An exposed tyrosine on a loop, with a short stretch of backbone strand beside it, was the most distinctive feature of this site. The loop belonged to the membrane lipoprotein lipid attachment site-containing protein from Klebsiella, and the binder was a nanobody (VHH) that approached it mostly with its third CDR loop. Both complexes and verdicts here came from modelling the target and binder together; nothing was measured, and whether any of these designs really binds is unknown.

Target sequence: MKKLFVLILSVLALSACKGEPSLSVKQGMYCTDYKTSRVDTTDGYSLDDASNDKVTYKNDQGFTVVIERYTNSKGTYSGVITTPSNVTKVECGPTPY

Starting nanobody: QVQLVESGGGVVQPGRSLRLSCAASGSISNIIFMGWYRQAPGKQRELVASINIDDGTTNYADSVKGRFTISRDNSKNTMYLQMNSLKPEDTAVYYCYALASYRVGGGPVGFARYWGQGTQVTVSS

Backbone model:
């Protein structure tokens, strides 16, 4: 499901002011709580929304992952997976794929 | 790169036990999470058991709690799955899994996932 990958250029321009580049909406991400919850944004997910601070991906079942666009103190991107039954905090990072 | 090699699969009768092993080699210092997944014919791959490498915390699928035990031998970089009281429903290919972290060009932390080739477990009379 890689049908939509349109970048919002205005978001990229704002990220340049912070020194750290903002996470690209095209960057494949893996998110995990190091237990049972996980998302690979390149597998069954598509871009749903993007702002200066966050990007949202959604799958066919309506599951979402919201990923912050700047790294936290651990060097990961903080995220939240939402399903009909759970809301789970996760840590996300680029995949080498 | 990380290589994962499973062993210990086989054909057993219901109620019997098996122990699976997964030996990790290569660039293993960055592994932060290991586990076992299984895939039965026509089904999606599902998590069976996992272990956090840093603190030893384990997690289990409800269907195997009380019957399966994941453990680790730090000196051998080997992970084990002790499978007791096996049932026909446990029949599947079992895959070793590892999650490694790495630093992307001095910037953010990235994640790499590694899978073994799988070992067949068949539980039938």
């Amino acid at each position: 499901m890689k049908k939509l990958f349109v970048l919002i250029l205005s978001v990229l321009a704002l990220s340049a002011c912070k020194g750290e580049p903002s996470l690209s909406v095209k960057q494949g991400m893996y998110c995990t709580d190091y237990k049972t919850s996980r998302v690979d944004t390149t597998d069954g997910y598509s871009l749903d929304d993007a702002s200066n601070d966050k990007v949202t991906y959604k799958n066919d079942q309506g599951f979402t992952v919201v990923i912050e666009r700047y790294t936290n103190s651990k060097g990961t991107y903080s995220g939240v997976i939402t399903t009909p039954s759970n809301v789970t905090k996760v840590e996300c990072g680029p995949t080498p794929y | 790169q990380v290589q994962l090699v499973e062993s210990g699969g086989g054909v057993v009768q219901p109620g019997r036990s098996l122990r699976l092993s997964c030996a990790a080699s290569g660039s293993i210092s960055n592994i932060i999470f290991m586990g076992w997944y299984r895939q039965a014919p026509g089904k999606q791959r599902e998590l069976v058991a996992s272990i956090n490498i840093d603190d030893g915390t384990t997690n289990y699928a409800d269907s195997v709690k009380g019957r399966f035990t994941i453990s680790r031998d730090n000196s051998k970089n080997t992970m084990y799955l002790q499978m007791n009281s096996l049932k026909p429903e446990d029949t599947a290919v079992y895959y070793c899994y590892a999650l490694a972290s790495y630093r992307v060009g001095g910037g953010p932390v990235g994640f790499a996932r590694y899978w073994g080739q799988g070992t067949q477990v068949t539980v039938s009379s």

Residues were numbered sequentially along each chain as shown, not by an antibody scheme.

The exposed tyrosine was the target's Tyr34. In the starting model, four binder side chains packed against it: Ile32 and Phe33 from CDR1, and Leu99 and Phe111 from CDR3. Phe111 also lay against the target's Tyr30, Thr32, Cys92 and Gly93, while its backbone paired with that of Pro94. Nearby, the binder's Pro108 sat on Tyr77 and Pro94, and Val109 paired backbone to backbone with Gly75. At another edge, the binder's Arg113 formed a salt bridge with the target's Asp40. The framework residue Leu47 packed on Thr36, and Ala112 on Pro96. This design was the first template.

The first mutant carried R103F, in CDR3. Arg103 had made only slight contact with the target's Lys74 and Gly75. The mutation was predicted to diminish binding severely, and the template stayed as it was. The model could not place Phe103 with confidence, so there were no reliable new contacts to read. The old contacts did not explain so large a loss either: the arginine had touched little, and its positive charge sat near a lysine.

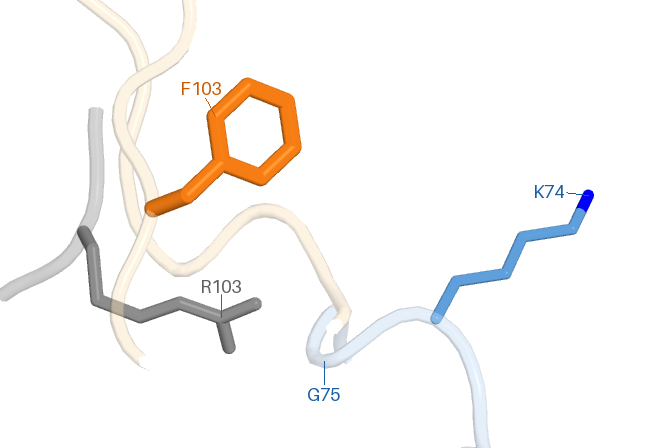
R103F laid onto the earlier pose, near the target's Lys74 and Gly75, with the old side chain in gray, the new one in orange and the target's residues in blue. The close-ups each come from a single predicted structure, whose polar contacts are dashed; the text counts only contacts that most of the models share.

I32L came next, in CDR1, where Ile32 packed on the target's Tyr34. By the model, this mutant was far less likely to bind, and the template was kept. Leu32 still packed on Tyr34, so the direct contact survived. The changes lay around it: Leu47 came away from Thr36, Tyr97 lost its hydrogen bond to Tyr30, and Leu99 moved off Tyr30 and onto Val39, while Phe33 picked up Ser37. Leucine and isoleucine are equally greasy and equal in size, so the difference in side-chain shape was the likely cause.

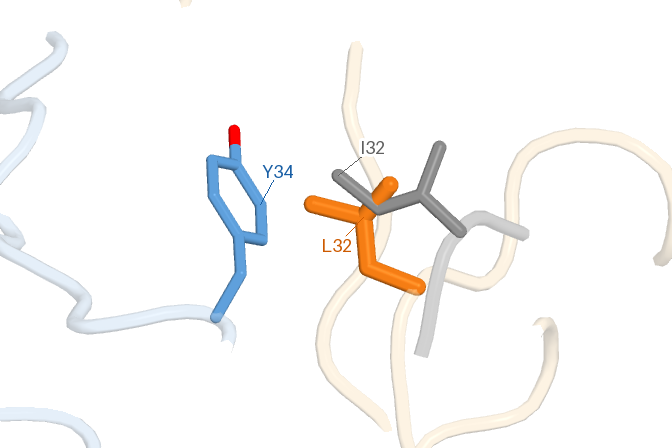
I32L beside the target's Tyr34.

The following mutant combined I32L with S101Q. Ile32 again started on Tyr34, whereas Ser101, in CDR3, had no steady contact with the target. The modelled interaction got weaker, though by less than with I32L alone, and the template did not change. Leu32 kept its place on Tyr34, Gln101 found no steady partner, and the contacts from Leu47 to Thr36 and from Tyr97 to Tyr30 were lost once more. Nothing in the contacts showed whether Gln101 had softened the loss.

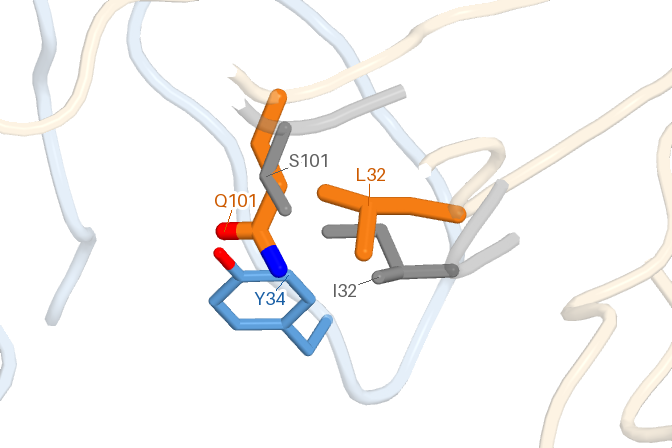
I32L/S101Q in the region of the target's Tyr34.

Y97Q/Y102W changed two tyrosines of CDR3 together. Tyr97 had hydrogen-bonded to the target's Tyr30; Tyr102 had packed on Pro96, and its side chain had hydrogen-bonded to the backbone of Pro94. The pair was predicted to boost binding, and the double mutant became the template. Gln97 now only grazed Tyr30, and Trp102 kept the packing on Pro96 without the hydrogen bond. Elsewhere, the side chain of Ser50 gained a hydrogen bond to the backbone of Lys35, Asn59 packed on Lys35, and Phe111 moved off Thr32. Tryptophan's larger aromatic surface may have suited the proline, but the two mutations were never separated, so neither could be credited.

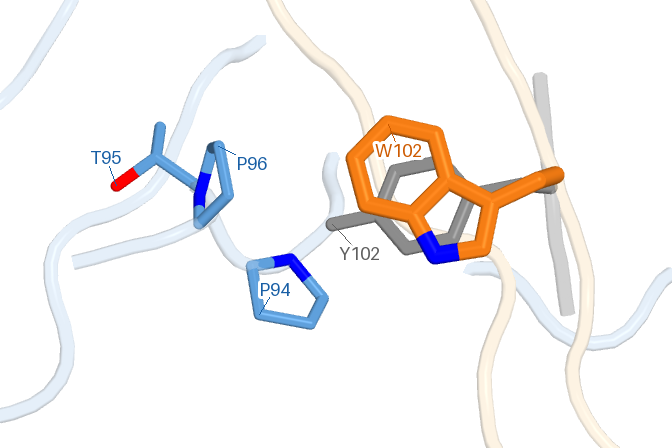
Y102W, from the Y97Q/Y102W mutant, with the target's Pro94, Thr95 and Pro96.

At position 110 of CDR3, the mutation was G110I. Gly110 had no side chain to offer and made only marginal contact with the target's Pro94. With isoleucine there, the complex was predicted to be more stable, and this mutant was taken forward as the template. Ile110 packed on Pro96, and the binder's Arg113 no longer sat close to the target's Arg38, which had the same charge. The likely gain was a nonpolar side chain set against a nonpolar proline.

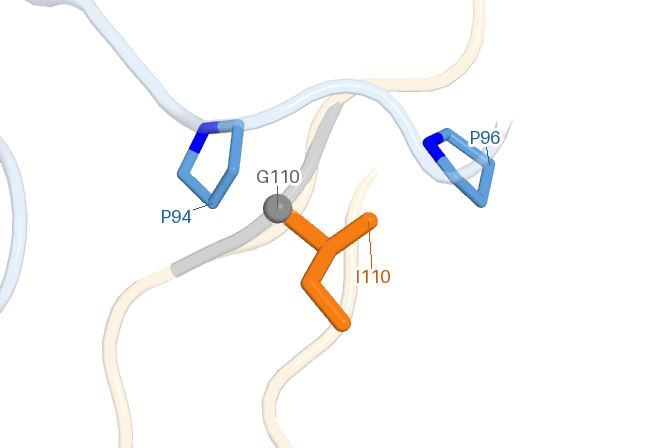
G110I next to the target's Pro94 and Pro96.

The same position was then changed again, with I110P, starting from an Ile110 that packed on Pro96. This was predicted to destabilize the complex strongly, so the template retained isoleucine. Pro110 made only slight contact with Pro94, and Trp102 lost its packing on Pro96. Other contacts appeared: the side chain of Arg103 hydrogen-bonded to the backbone of Lys74, Pro108 reached Thr71, and Arg113 packed on Asp40. They evidently did not make up for the loss. Proline is also more rigid than isoleucine, which may have disturbed the loop.

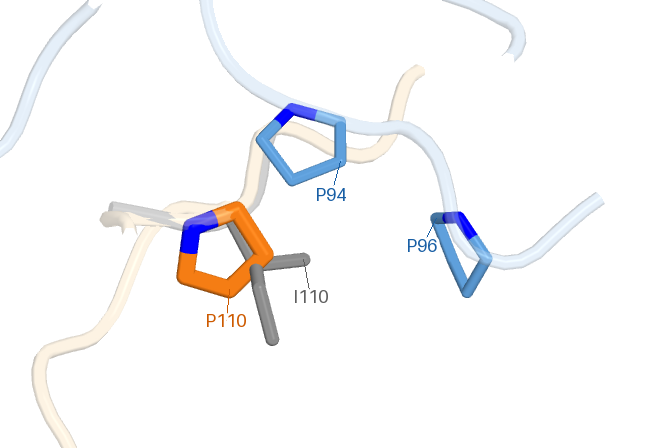
I110P at the target's Pro94 and Pro96.

V109K replaced a CDR3 residue whose backbone paired with that of the target's Gly75 and whose side chain packed on Gly75 and Thr76. Predicted binding was essentially unchanged, and the template was left alone. Lys109 kept the backbone pairing and the packing on Thr76, losing only the packing on Gly75. The surviving backbone bond, which does not depend on the side chain, probably explained the tolerance.

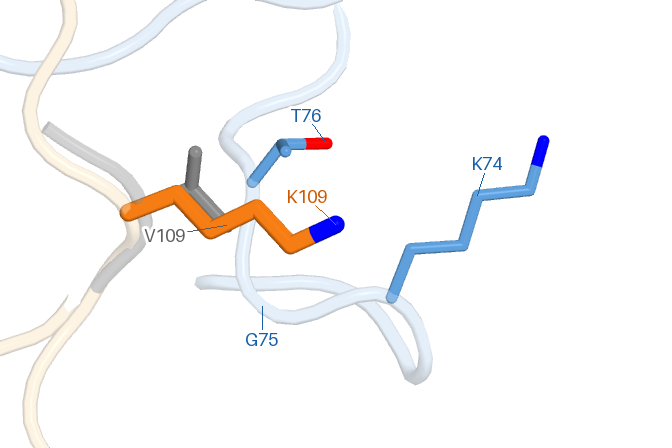
V109K alongside the target's Lys74, Gly75 and Thr76.

In CDR1, F33Q exchanged an aromatic residue for a polar one. Phe33 had packed on the target's Tyr34 and Lys35. The modelled interaction got stronger, and Gln33 entered the template. Its side chain hydrogen-bonded to the backbone of Tyr34, as did that of the binder's Asn52. The backbone of Phe111 gained a hydrogen bond to Thr95, and Arg113 packed on Asp40. In exchange, Ser50 lost its bond to Lys35, Asn59 its packing on Thr36, and Trp102 its packing on Pro96. The likely reason was that a polar side chain could satisfy the exposed backbone where phenylalanine could not.

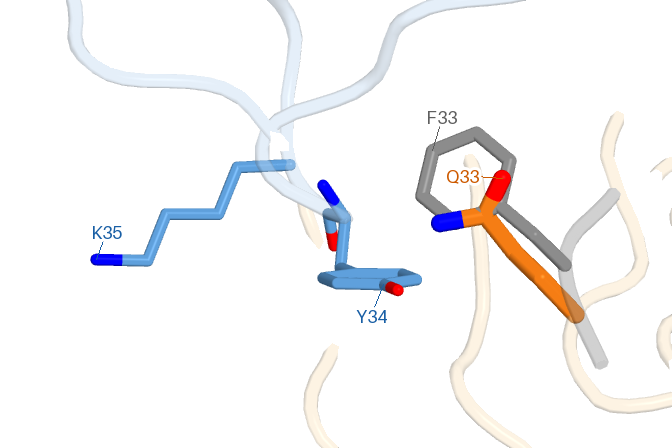
F33Q facing the target's Tyr34 and Lys35.

F111Q was made at the residue with the most contacts in CDR3. Phe111 packed on the target's Tyr30, Thr32, Tyr34, Cys92 and Gly93, paired through its backbone with Pro94, and had the newer backbone hydrogen bond to Thr95. By the model, the mutant was far less likely to bind, and the template kept its phenylalanine. No trustworthy placement emerged for Gln111. A polar side chain probably could not replace the broad nonpolar contact of the ring.

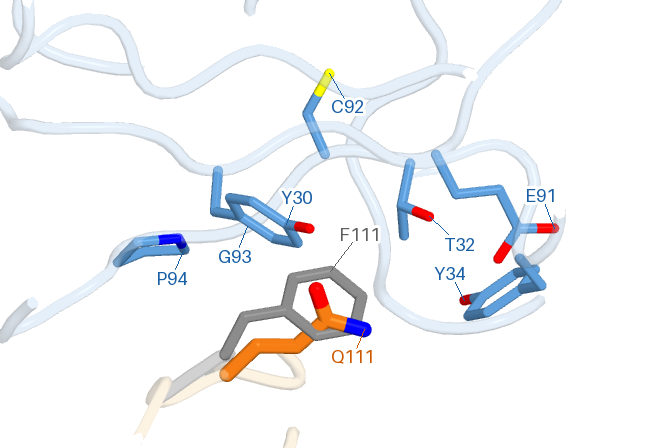
F111Q laid onto the earlier pose, among the target's Tyr30, Thr32, Tyr34, Cys92 and Pro94.

With F111W, the same phenylalanine and the same set of contacts were tested against a larger aromatic. Binding was again predicted to diminish greatly, and the template held. Trp111 kept all the side-chain packing and the backbone pairing with Pro94, but the backbone hydrogen bond to Thr95 was gone, and Ile32 no longer packed on Tyr34. The extra bulk of tryptophan may have pushed its surroundings out of place.

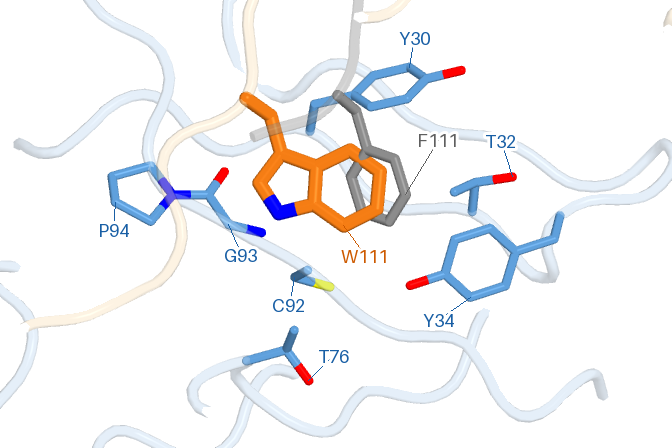
F111W against the target's Tyr30, Thr32, Tyr34, Cys92 and Pro94.

N59P/F111Y joined a CDR2 mutation to another at position 111. Asn59 had packed on the target's Lys35, and Phe111 had the contacts already described. The complex was predicted to be much less stable, and the template was not replaced. Pro59 remained on Lys35. Tyr111 gained a hydrogen bond to Tyr34 but lost Thr32 and the backbone bond to Thr95; Ile110 packed on Pro94, and the framework's Tyr37 left Arg38. The added polar hydroxyl may have been unwelcome in a largely nonpolar contact, but the share of N59P could not be told apart.

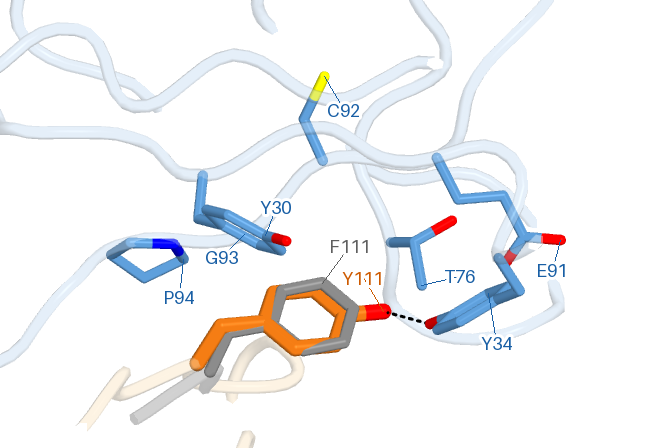
F111Y, from the N59P/F111Y mutant, with the target's Tyr30, Tyr34, Cys92 and Pro94.

I32W returned to CDR1, where Ile32 still packed on Tyr34. The modelled interaction became far weaker, and the template kept Ile32. Trp32 covered both Thr32 and Tyr34 of the target, and Ile110 packed on Pro94 and Pro96. However, the side chain of Gln33 switched its hydrogen bond from the backbone of Tyr34 to Arg38, Asn52 lost its own bond to that backbone, and Tyr37 came off Arg38. Tryptophan was probably too large to leave these neighbours undisturbed.

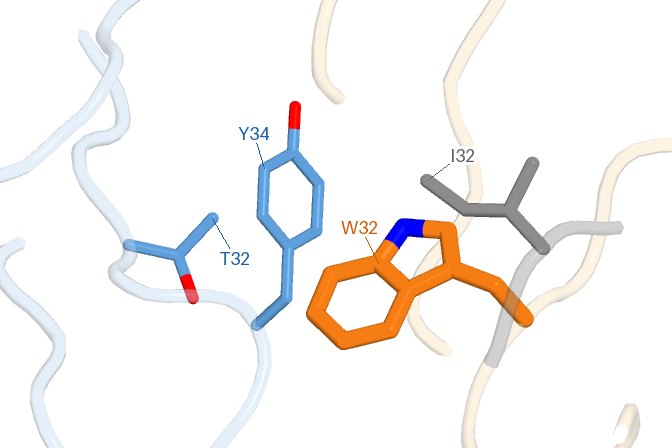
I32W over the target's Thr32 and Tyr34.

R103S/I110G altered two CDR3 positions that each touched the target lightly: Arg103 at Lys74 and Gly75, and Ile110 at Pro94 and Pro96. Together they were predicted to diminish binding by a wide margin, and the template remained in place. Ser103 had no steady contact, and Gly110 only brushed Gly93 and Pro94. Pro108 gained Thr71, while Tyr37 lost Arg38 and Phe111 lost both Thr32 and its backbone bond to Thr95. Losing the nonpolar side chain at 110 may have contributed, but the pair did not show how much.

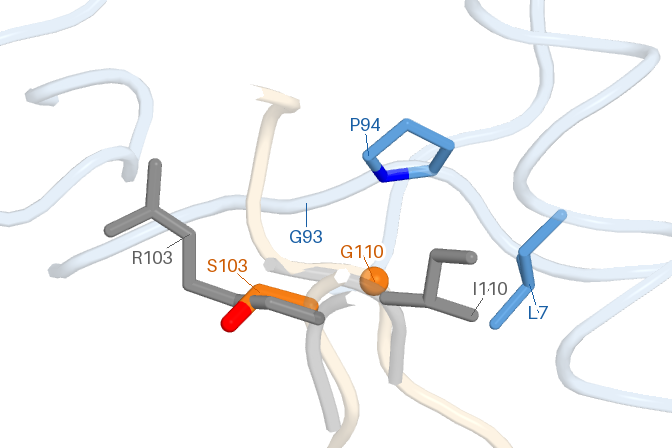
R103S/I110G with the target's Leu7, Gly93 and Pro94.

P108E put a negative charge where Pro108 had packed on the target's Tyr77 and Pro94. The mutant was far less likely to bind, by the model, and the template was unchanged. Glu108 held no steady contact, and the backbone bond from Phe111 to Thr95 disappeared as well. A charged side chain was probably a poor substitute for proline against a tyrosine ring and another proline.

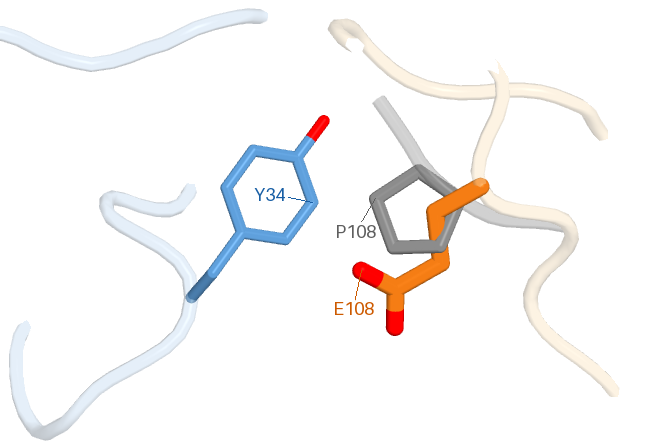
P108E in a view showing the target's Tyr34.

P108E/V109P kept that glutamate and added a proline at the neighbouring position, where Val109 paired with the backbone of Gly75 and packed on Gly75 and Thr76. A severe loss of binding was predicted, and the template stood. Neither new residue could be placed with confidence. Since P108E alone had fared about as badly in kind, the effect of V109P could not be isolated.

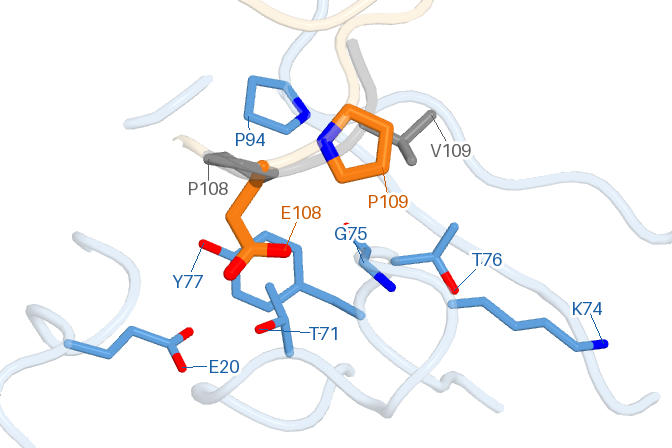
P108E/V109P laid onto the earlier pose, near the target's Gly75, Thr76, Tyr77 and Pro94.

V109T changed the same valine alone, with the same contacts to Gly75 and Thr76 at the outset. It made no appreciable difference to predicted binding, and the template was retained. Thr109 preserved the backbone pairing with Gly75, added a side-chain hydrogen bond to that residue's backbone, and packed on Thr76. Ile110 gained Pro96 and the backbone of Arg113 bonded to Tyr97, but Phe111 lost Thr32 and its backbone bond to Thr95. These gains and losses may simply have balanced.

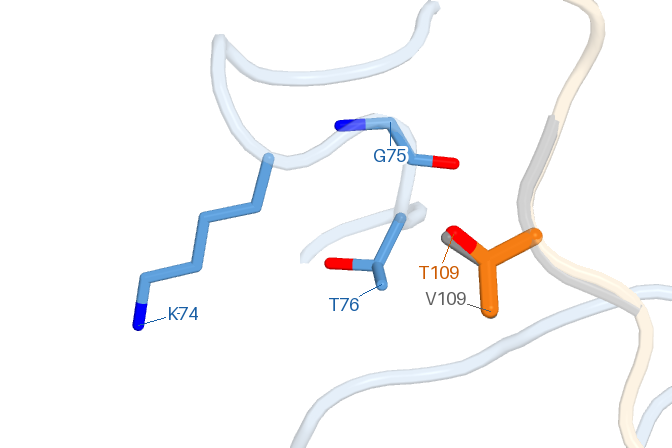
V109T by the target's Lys74, Gly75 and Thr76.

The best design overall was therefore the template set by F33Q, which also carried Y97Q, Y102W and G110I. It was predicted to bind far better than the starting nanobody.

Final nanobody: QVQLVESGGGVVQPGRSLRLSCAASGSISNIIQMGWYRQAPGKQRELVASINIDDGTTNYADSVKGRFTISRDNSKNTMYLQMNSLKPEDTAVYYCQALASWRVGGGPVIFARYWGQGTQVTVSS

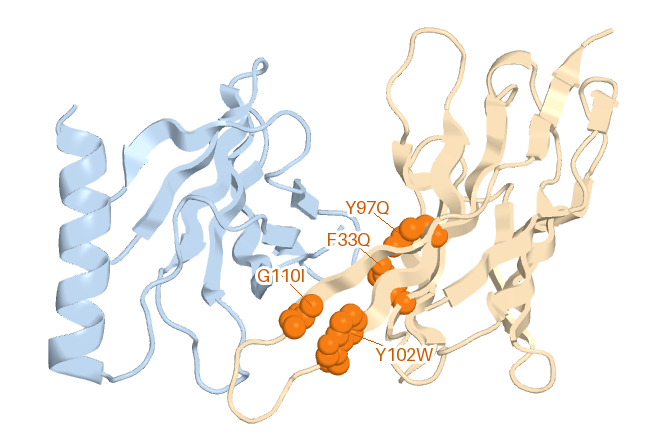
The whole final complex, with the target in pale blue, the binder in pale orange and the side chains that differ from the start as orange spheres.

For this target, the predictions favored a phenylalanine at binder position 111, set among Tyr30, Thr32, Tyr34, Cys92 and Gly93. Glutamine and tryptophan each cost much there, and tyrosine did so in company with N59P. Position 32 favored isoleucine on Tyr34 over both leucine and tryptophan, so contact alone was not enough. Beside it, position 33 favored a polar side chain that could reach the backbone of Tyr34.

Position 108 called for a nonpolar residue such as the original proline against Tyr77 and Pro94, and a negative charge was best avoided. Position 109 accepted valine, lysine or threonine while its backbone stayed paired with Gly75; proline there remained doubtful, having been tried only with P108E. At 110, isoleucine was favored over glycine and proline, even though its contact in the final model was light. Arginine was the safer choice at 103, for reasons the contacts left unclear. Gln97 and Trp102 were favored as a pair, with their separate merits unknown. Arg113, never varied, was worth keeping for its modelled salt bridge with Asp40.